# An antibody Fv against a Paenibacillus thioredoxin

The target is a thioredoxin family protein from Paenibacillus yanchengensis, or possibly one domain of it. Thioredoxins typically exchange disulfides through a Cys-Gly-Pro-Cys motif.

Target sequence: MSVVVLTESNFYSTIGTGVALVDFWAPWCGPCLIQLDVTEELDTEMGDDVVFGKVNIDEELDFVIELGVNAIPTIIIFKNGQPVDTMSGILSKAVLKQKLDSYL

The binder was an antibody Fv with heavy (HC) and light (LC) chains, numbered sequentially along each chain rather than by an antibody scheme.

Starting design: VH: QVQLEQSGAEVKKPGSSVKVSCKASGPSFSPSLISWVRQAPGQGLEWMGRIISYDGKANYAQKFQGRVTFTADKSTATSYMELRSLKSEDTAVYYCARPQFNSPFALMAVWGLGTTVTVSS VL: DIVMTQSPLSLPVIPGEPASISCRSSQSVVSSNGINYLDWYLQKPGQSPQLLIYLASRRASGVPDRFSGSGSGTDFTLTISRVEAEDVGVYYCLQNPPYTPYTFGGGTKLEIK

Modelled complex:
């Protein structure tokens, strides 16, 4: 499965059950692009157990502001539609894999 | 701390063009979003438009449509504003500005020092 | 384009006193989700503009809490609770809803009496 492009319209239906990791990014944010590469690798390795999504904040400004995302890159892990972990900055694949495993 | 470095002052004749550069001073592996704003002597701020270097997408204020072009060079993290068919009323300080990652909803959070362009015969 | 009208044009103040600057837009700058896309900038004499307030009421990093923004829709106010000498300069509002060109207000010059 490839990383799902999330918008306000498909967000909650996509992340509503199980464990999901959402990567908040912007095309002008270089650290975000590095983090997206990690997210794509994790999707390749764990995509059967975890839903991976990405939100371009420039295209979803109102929605992202309402979610309370105040920095990029930001990763939010959801369990059954509820946020369980919020992390800003670049995070390694190993750190994220460990956190995702702990929620499975 | 990221700072925006702009090219030096320019003196131009009517009918010519000018190209102003704007570069982030720190290391950059990333594309940028740069907004351009000008201020004529004794006047207010005037938004000209913006460019995202990732895909080269630019948006221009209607007043400048057709006369201004924004470009970006990803390899040097430098954005350019070219204003053509210069007139005396284009005499102004030209600023670039960008967002910050820790407050991404303010697109003009960090400003360059400005580039003075003087158009005279 | 959305026209931004600031008042007053000039605002002489006594240090220590409050000041209030108005910005009115020709069209609403609030989204359907209640987000007000309005910024406030200060340009001190001889300097580049600096961001004070974004999203109508959020202070930028390092901005003192004597600065506050309020309003919704078409009418916005920047309030300085106690003016200091370093606050002199020209204040600009900016409307910046997504998907539309941005426009600045004409500016309000704050001066010490």
């Amino acid at each position: 499965m490839s990383v799902v492009v999330l918008t306000e319209s498909n967000f909650y239906s996509t992340i509503g059950t199980g464990v999901a990791l959402v990567d908040f990014w912007a095309p002008w944010c270089g650290p975000c692009l590095i983090q997206l590469d990690v997210t794509e690798e994790l999707d390749t390795e764990m995509g059967d157990d975890v839903v991976f999504g990405k939100v371009n904040i420039d295209e979803e400004l109102d929605f992202v502001i309402e979610l309370g995302v105040n920095a990029i890159p930001t990763i939010i892990i959801f369990k059954n539609g509820q946020p369980v972990d919020t992390m800003s900055g670049i995070l390694s694949k190993a750190v994220l894999k460990q956190k995702l495993d702990s929620y499975l | 701390q990221v700072q925006l470095e702009q090219s030096g002052a320019e003196v131009k004749k009517p009918g010519s063009s000018v190209k102003v550069s704007c570069k982030a001073s720190g290391p950059s592996f990333s594309p940028s979003l740069i907004s351009w704003v000008r201020q004529a002597p004794g006047q207010g701020l005037e938004w000209m438009g913006r460019i995202i270097s990732y895909d080269g997408k630019a948006n221009y204020a209607q007043k400048f449509q057709g006369r201004v072009t924004f470009t970006a060079d990803k390899s040097t993290a430098t954005s350019y504003m070219e204003l053509r068919s210069l007139k005396s009323e284009d005499t102004a300080v030209y600023y670039c500005a960008r967002p910050q990652f820790n407050s991404p909803f303010a697109l003009m959070a960090v400003w360059g020092l400005g580039t003075t362009v003087t158009v005279s015969s | 384009d959305i026209v931004m009208t600031q008042s007053p044009l000039s605002l002489p103040v006594i240090p220590g006193e409050p000041a209030s600057i108005s910005c009115r837009s020709s069209q609403s700058v609030v989204s359907s989700n209640g987000i007000n896309y309005l910024d406030w900038y200060l340009q001190k004499p001889g300097q580049s503009p600096q961001l004070l307030i974004y999203l109508a009421s959020r202070r930028a990093s390092g901005v003192p809490d004597r600065f506050s923004g309020s309003g919704s829709g078409t009418d916005f106010t920047l309030t300085i609770s106690r003016v200091e000498a370093e606050d002199v300069g020209v204040y600009y509002c900016l409307q910046n809803p997504p998907y539309t060109p941005y426009t600045f207000g004409g500016g309000t010059k704050l001066e010490i009496k």

The site took in the target's motif and neighboring Trp28, the helix bearing Asp62 and Ile65, and the loop from Val69 to Ile72. All structures and outcomes here were computed, and none was measured. Each mutant was compared with its parent, the best design up to that point.

## The light chain and the target's Asp62 helix

The first mutation was LC Tyr37→Ser, in CDR-L1. The tyrosine hydrogen-bonded to the side chain and backbone of target Asp62 and packed against Asp62 and Ile65. There was reason to expect much weaker binding from this change. The mutant could not be placed reliably on the target, so its contacts were unknown. Serine keeps a hydroxyl, but probably cannot deliver it far enough without the ring.

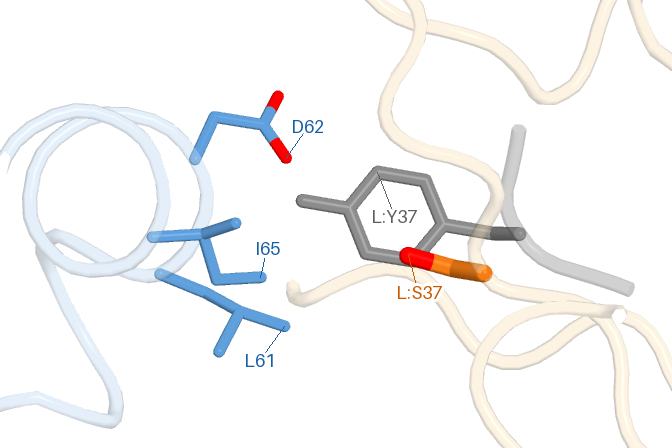
LC Tyr37→Ser near target Leu61, Asp62 and Ile65, with the old side chain gray, the new one orange and target residues blue. Dashes in these pictures mark polar contacts in a single prediction; the description keeps to bonds found in a majority of the models.

LC Asn33→His changed a residue in the same loop that rested against target Asp62 and Glu66. With this mutation, the Fv was predicted to bind more strongly. Histidine kept those contacts, reached target Glu8, and hydrogen-bonded to Glu8 and Asp62. Its ring offers hydrogen-bond donors on a broader surface, which likely suited this acidic patch. The mutant became the parent.

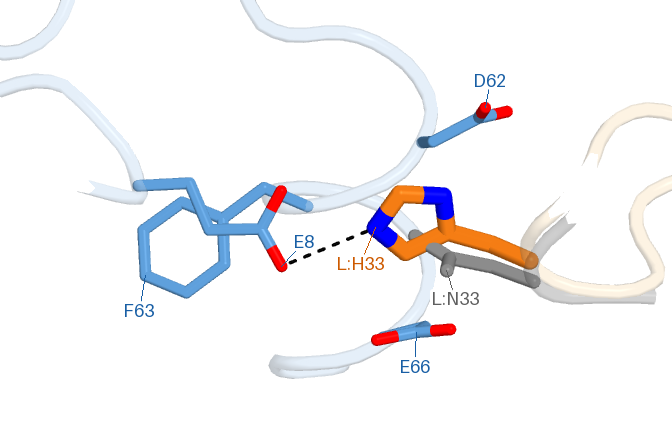
LC Asn33→His with target Glu8, Asp62 and Glu66.

LC Leu55→Met, in CDR-L2, replaced a leucine lying against target Ile65. The complex was predicted to form far less readily. Methionine still touched Ile65, but LC Arg58 lost its hydrogen bond to target Asn70, and HC Phe101 its packing on target Ile72. The longer, more flexible chain may have unsettled the surrounding fit.

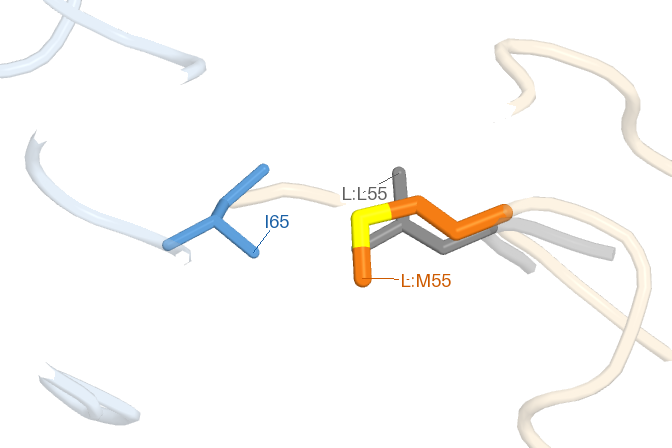
LC Leu55→Met beside target Ile65.

## The heavy chain around the target's Trp28

HC Pro99→Ile altered a CDR-H3 residue that packed on target Trp28. In the prediction, this mutant performed far worse than the parent. Isoleucine still met Trp28, and HC Arg50 gained a salt bridge to target Asp58. However, packing was lost between HC Phe101 and target Ile72, LC His33 and target Glu8, and LC Ile35 and target Asp62. Proline restricts the backbone, so it may have been holding the loop in a shape that seated both chains.

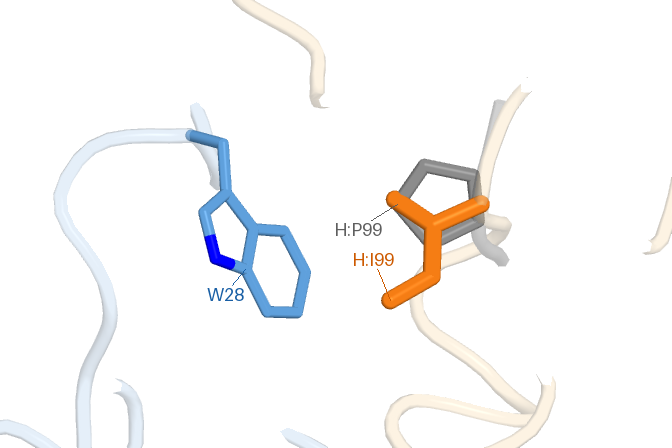
HC Pro99→Ile beside target Trp28.

HC Phe101→Ser removed a ring that touched target Trp28, Cys29, Pro31 and Ile72, from a residue whose backbone also hydrogen-bonded to that of Ile72. Applied to the parent, the mutation was computed to disfavor binding heavily. Serine kept only the Ile72 interactions. HC Tyr54 also left target Leu33, and the light chain lost some packing on target Glu8 and Asp62. A small polar group presumably could not cover this nonpolar surface.

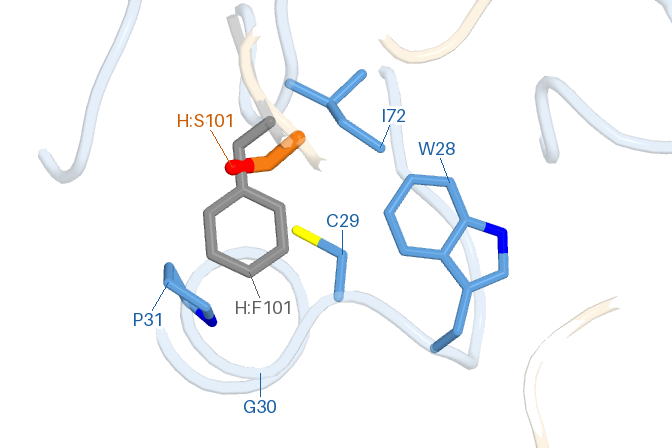
HC Phe101→Ser with target Trp28, Cys29, Pro31 and Ile72.

HC Ile52→Leu, in CDR-H2, changed a residue that in the current parent only grazed target Asp58. The models gave reason to expect stronger binding. Leucine packed against target Pro27 and Trp28. The two side chains are isomers, but leucine branches farther from the backbone, which apparently put its bulk within reach of those rings. This mutation was carried forward alongside LC His33.

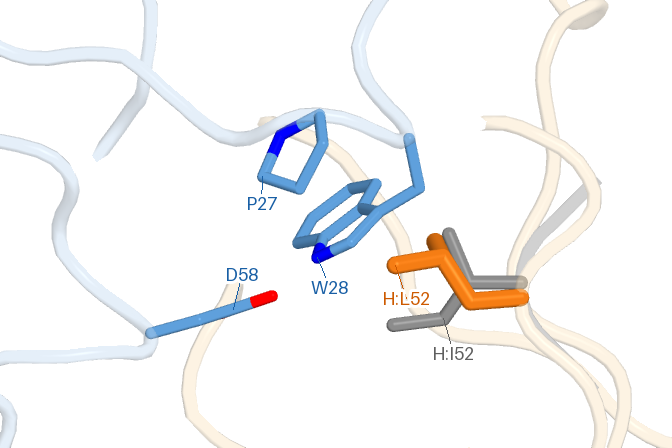
HC Ile52→Leu with target Pro27, Trp28 and Asp58.

## The target's Asp62 and the loop beyond it

LC Ser31→Met replaced a CDR-L1 serine that hydrogen-bonded to target Asp62. So edited, the Fv was expected to bind much less strongly. Methionine hardly reached Asp62, and although LC Ser32 gained a backbone hydrogen bond to that residue, LC His33 lost its own bond to it. HC Phe101 and Phe105 also lost packing on target Ile72 and Val69, respectively. Methionine has no side-chain donor for a carboxylate, and its bulk probably disturbed the neighboring donors.

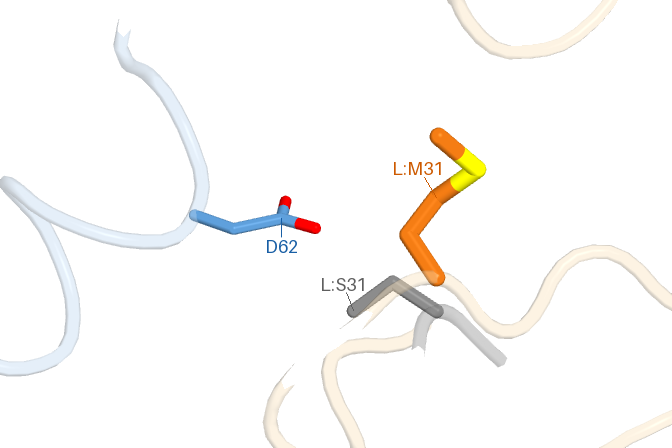
LC Ser31→Met beside target Asp62.

HC Pro104→Leu changed a CDR-H3 proline nestled among target Trp28, Ile57, Asn70, Ala71 and Ile72. The modelled complex formed far less readily. Leucine added contact with target Val69 and a backbone hydrogen bond to Asn70, but let go of Trp28. HC Phe101 lost both its packing and its backbone bond with target Ile72, and HC Phe105 left target Val69. The local gains seem to have come at the expense of the loop's overall fit.

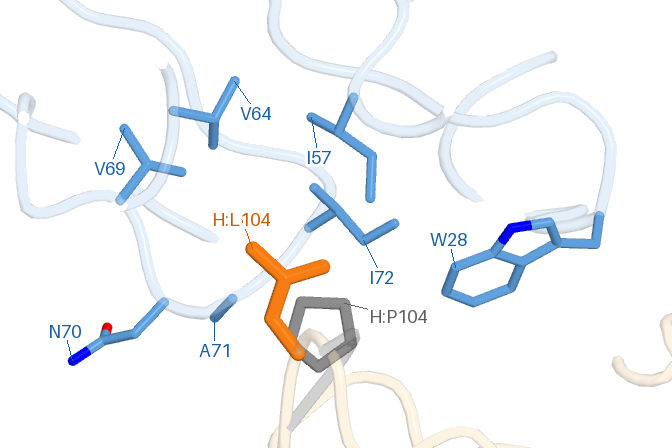
HC Pro104→Leu among target Trp28, Ile57 and Val69 to Ile72.

## CDR-H1 and CDR-H3 at the target's motif

HC Ser32→Phe enlarged a CDR-H1 residue that only brushed target Trp28. This mutant was predicted to perform on par with the parent, which was retained. Phenylalanine also made only marginal contact, suggesting that the added ring found no useful surface.

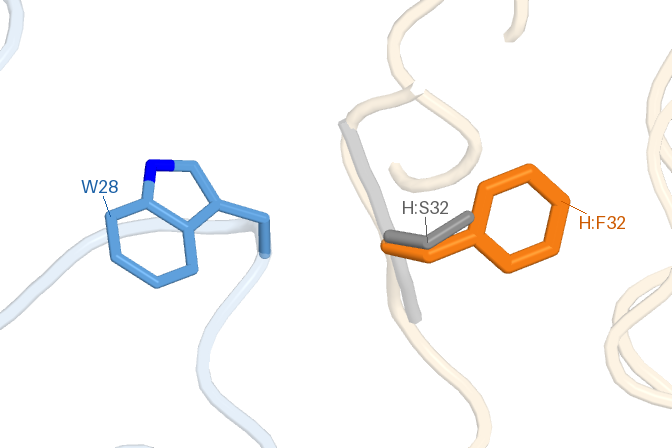
HC Ser32→Phe near target Trp28.

HC Phe101→Glu put a charge in place of the ring that lay on target Trp28, Cys29, Pro31 and Ile72. The change was predicted to disfavor binding sharply. Glutamate kept the backbone bond and most of the packing, but missed target Pro31, and HC Tyr54 lost target Leu33. Burying a carboxylate against nonpolar groups is costly, which may explain why the surviving contacts were not enough.

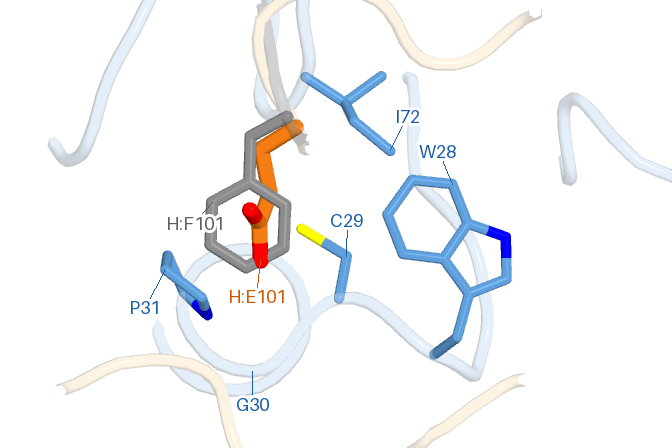
HC Phe101→Glu with target Trp28, Cys29, Pro31 and Ile72.

HC Phe101→Tyr added a hydroxyl to that same ring. Here the expectation was for binding neither stronger nor weaker, and the parent kept phenylalanine. Tyrosine preserved all the ring's contacts and the backbone bond, while HC Pro31 gained contact with target Gly30. Taken with serine and glutamate, this suggested that the aromatic ring mattered, since the backbone bond survived in every case.

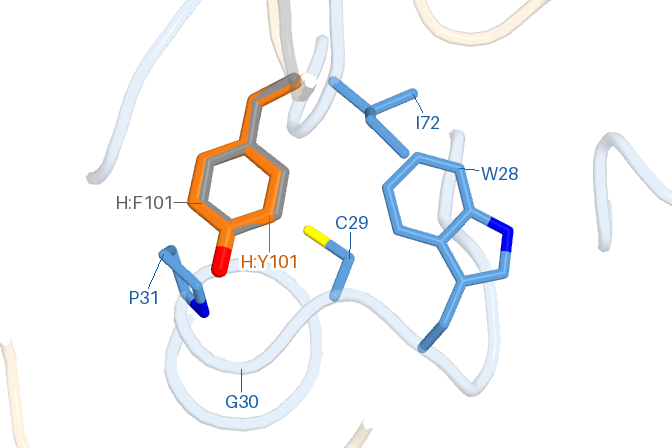
HC Phe101→Tyr with target Trp28, Cys29, Gly30, Pro31 and Ile72.

HC Pro31→Phe replaced a CDR-H1 proline that sat against target Trp28 and Leu33. With this mutation, the Fv was predicted to bind far less strongly. Phenylalanine touched the same residues, so the contacts did not explain the drop. Crowding or a loss of loop rigidity could have contributed.

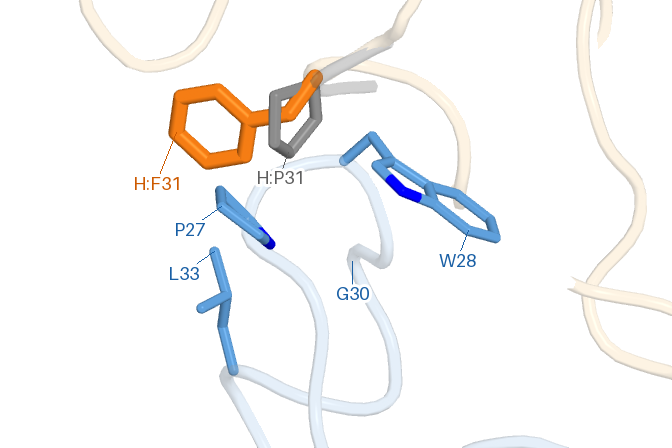
HC Pro31→Phe near target Pro27, Trp28, Gly30 and Leu33.

## Across the target's helix and loops

LC Tyr37→Val revisited the tyrosine, which in this parent hydrogen-bonded to target Asp62 and packed on Ile65. The complex was expected to form much less readily. Valine made neither interaction and merely skimmed target Leu61. As with serine, a short side chain apparently could not span the gap, whether polar or not.

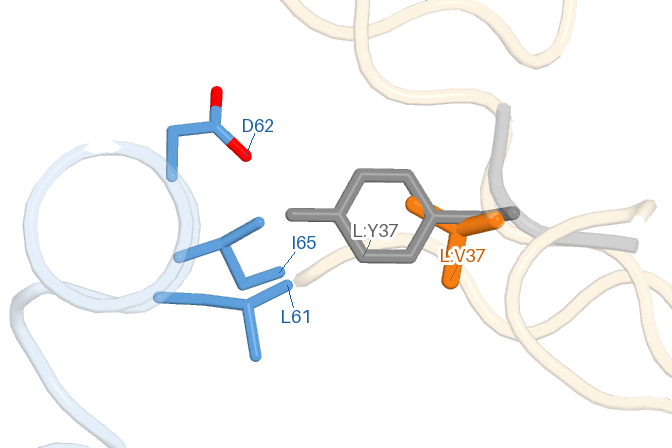
LC Tyr37→Val with target Leu61, Asp62 and Ile65.

HC Leu33→Val shortened a CDR-H1 residue that packed on target Trp28. Its computed performance was far below the parent's. Valine scarcely reached Trp28, HC Pro31 lost target Trp28 and Leu33, and HC Leu52 lost target Pro27. A new hydrogen bond from LC Tyr99 to the backbone of target Asp58 did not compensate. Leucine's extra length likely supported the whole cluster around the tryptophan.

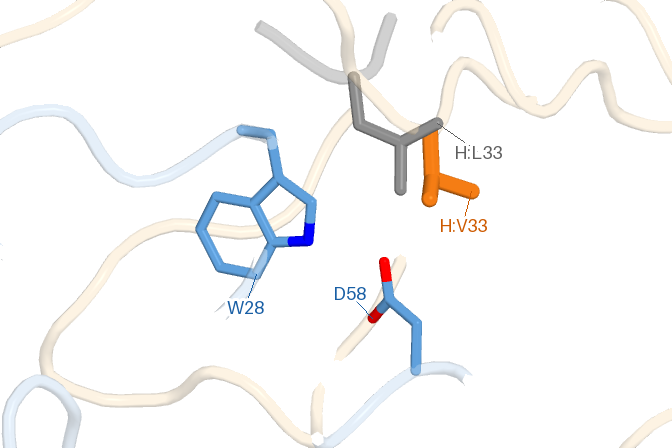
HC Leu33→Val with target Trp28 and Asp58.

HC Ser103→Ala removed the hydroxyl from a CDR-H3 residue in only glancing contact with target Asn70. The mutation was predicted to be about neutral for binding and was not kept. Alanine was equally peripheral, although LC Tyr37 regained a hydrogen bond to the backbone of target Asp62. The serine hydroxyl seemed to contribute little.

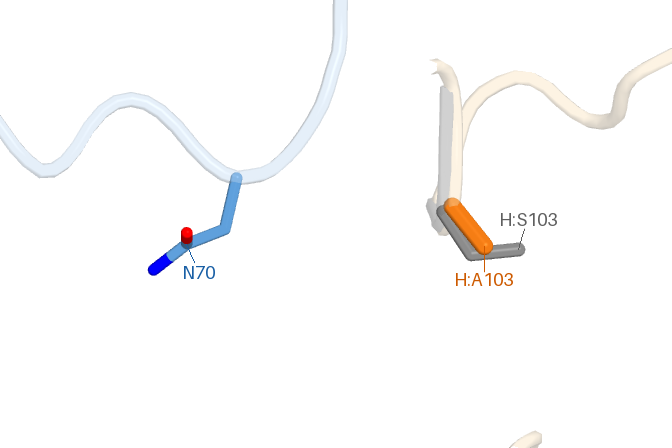
HC Ser103→Ala near target Asn70.

## What this target wants from a binder

The best design combined LC Asn33→His and HC Ile52→Leu. It had a confidently modelled interface and was predicted to bind far better than the starting Fv.

Final design: VH: QVQLEQSGAEVKKPGSSVKVSCKASGPSFSPSLISWVRQAPGQGLEWMGRILSYDGKANYAQKFQGRVTFTADKSTATSYMELRSLKSEDTAVYYCARPQFNSPFALMAVWGLGTTVTVSS VL: DIVMTQSPLSLPVIPGEPASISCRSSQSVVSSHGINYLDWYLQKPGQSPQLLIYLASRRASGVPDRFSGSGSGTDFTLTISRVEAEDVGVYYCLQNPPYTPYTFGGGTKLEIK

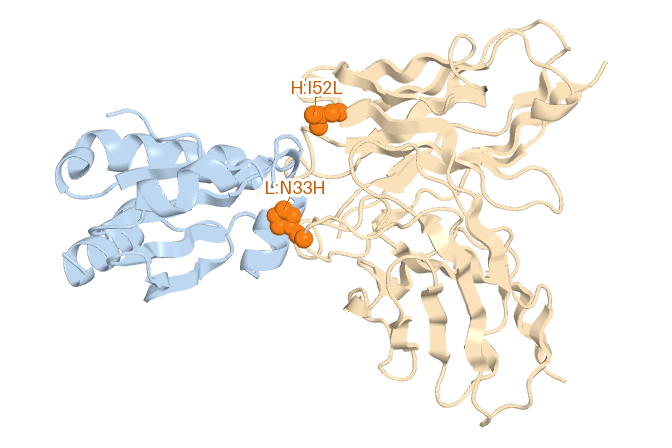
The whole final complex, with the target pale blue, the binder pale orange and the side chains that differ from the start as orange spheres.

Around target Trp28, the predictions favored closely fitted nonpolar side chains: leucine at HC 33 and 52, proline at HC 31, 99 and 104, and phenylalanine or tyrosine at HC 101. Along the target's helix, they favored hydrogen-bond donors for the acidic patch, with LC Ser31, His33 and Tyr37 converging on Asp62 and the histidine also reaching Glu8. Target Ile65 was covered by LC Tyr37 and Leu55, along with LC Ile35 and HC Phe105, which were never mutated.

The predictions argued against replacing those prolines with larger residues, shortening LC Tyr37 or HC Leu33, putting a small polar or acidic residue at HC 101, and introducing methionine at LC 31 or 55. The peripheral HC 32 and 103 tolerated the changes tried without gain. Several mutants made a new hydrogen bond or salt bridge and still fared much worse, so a new contact should be weighed against what the rest of the interface gives up.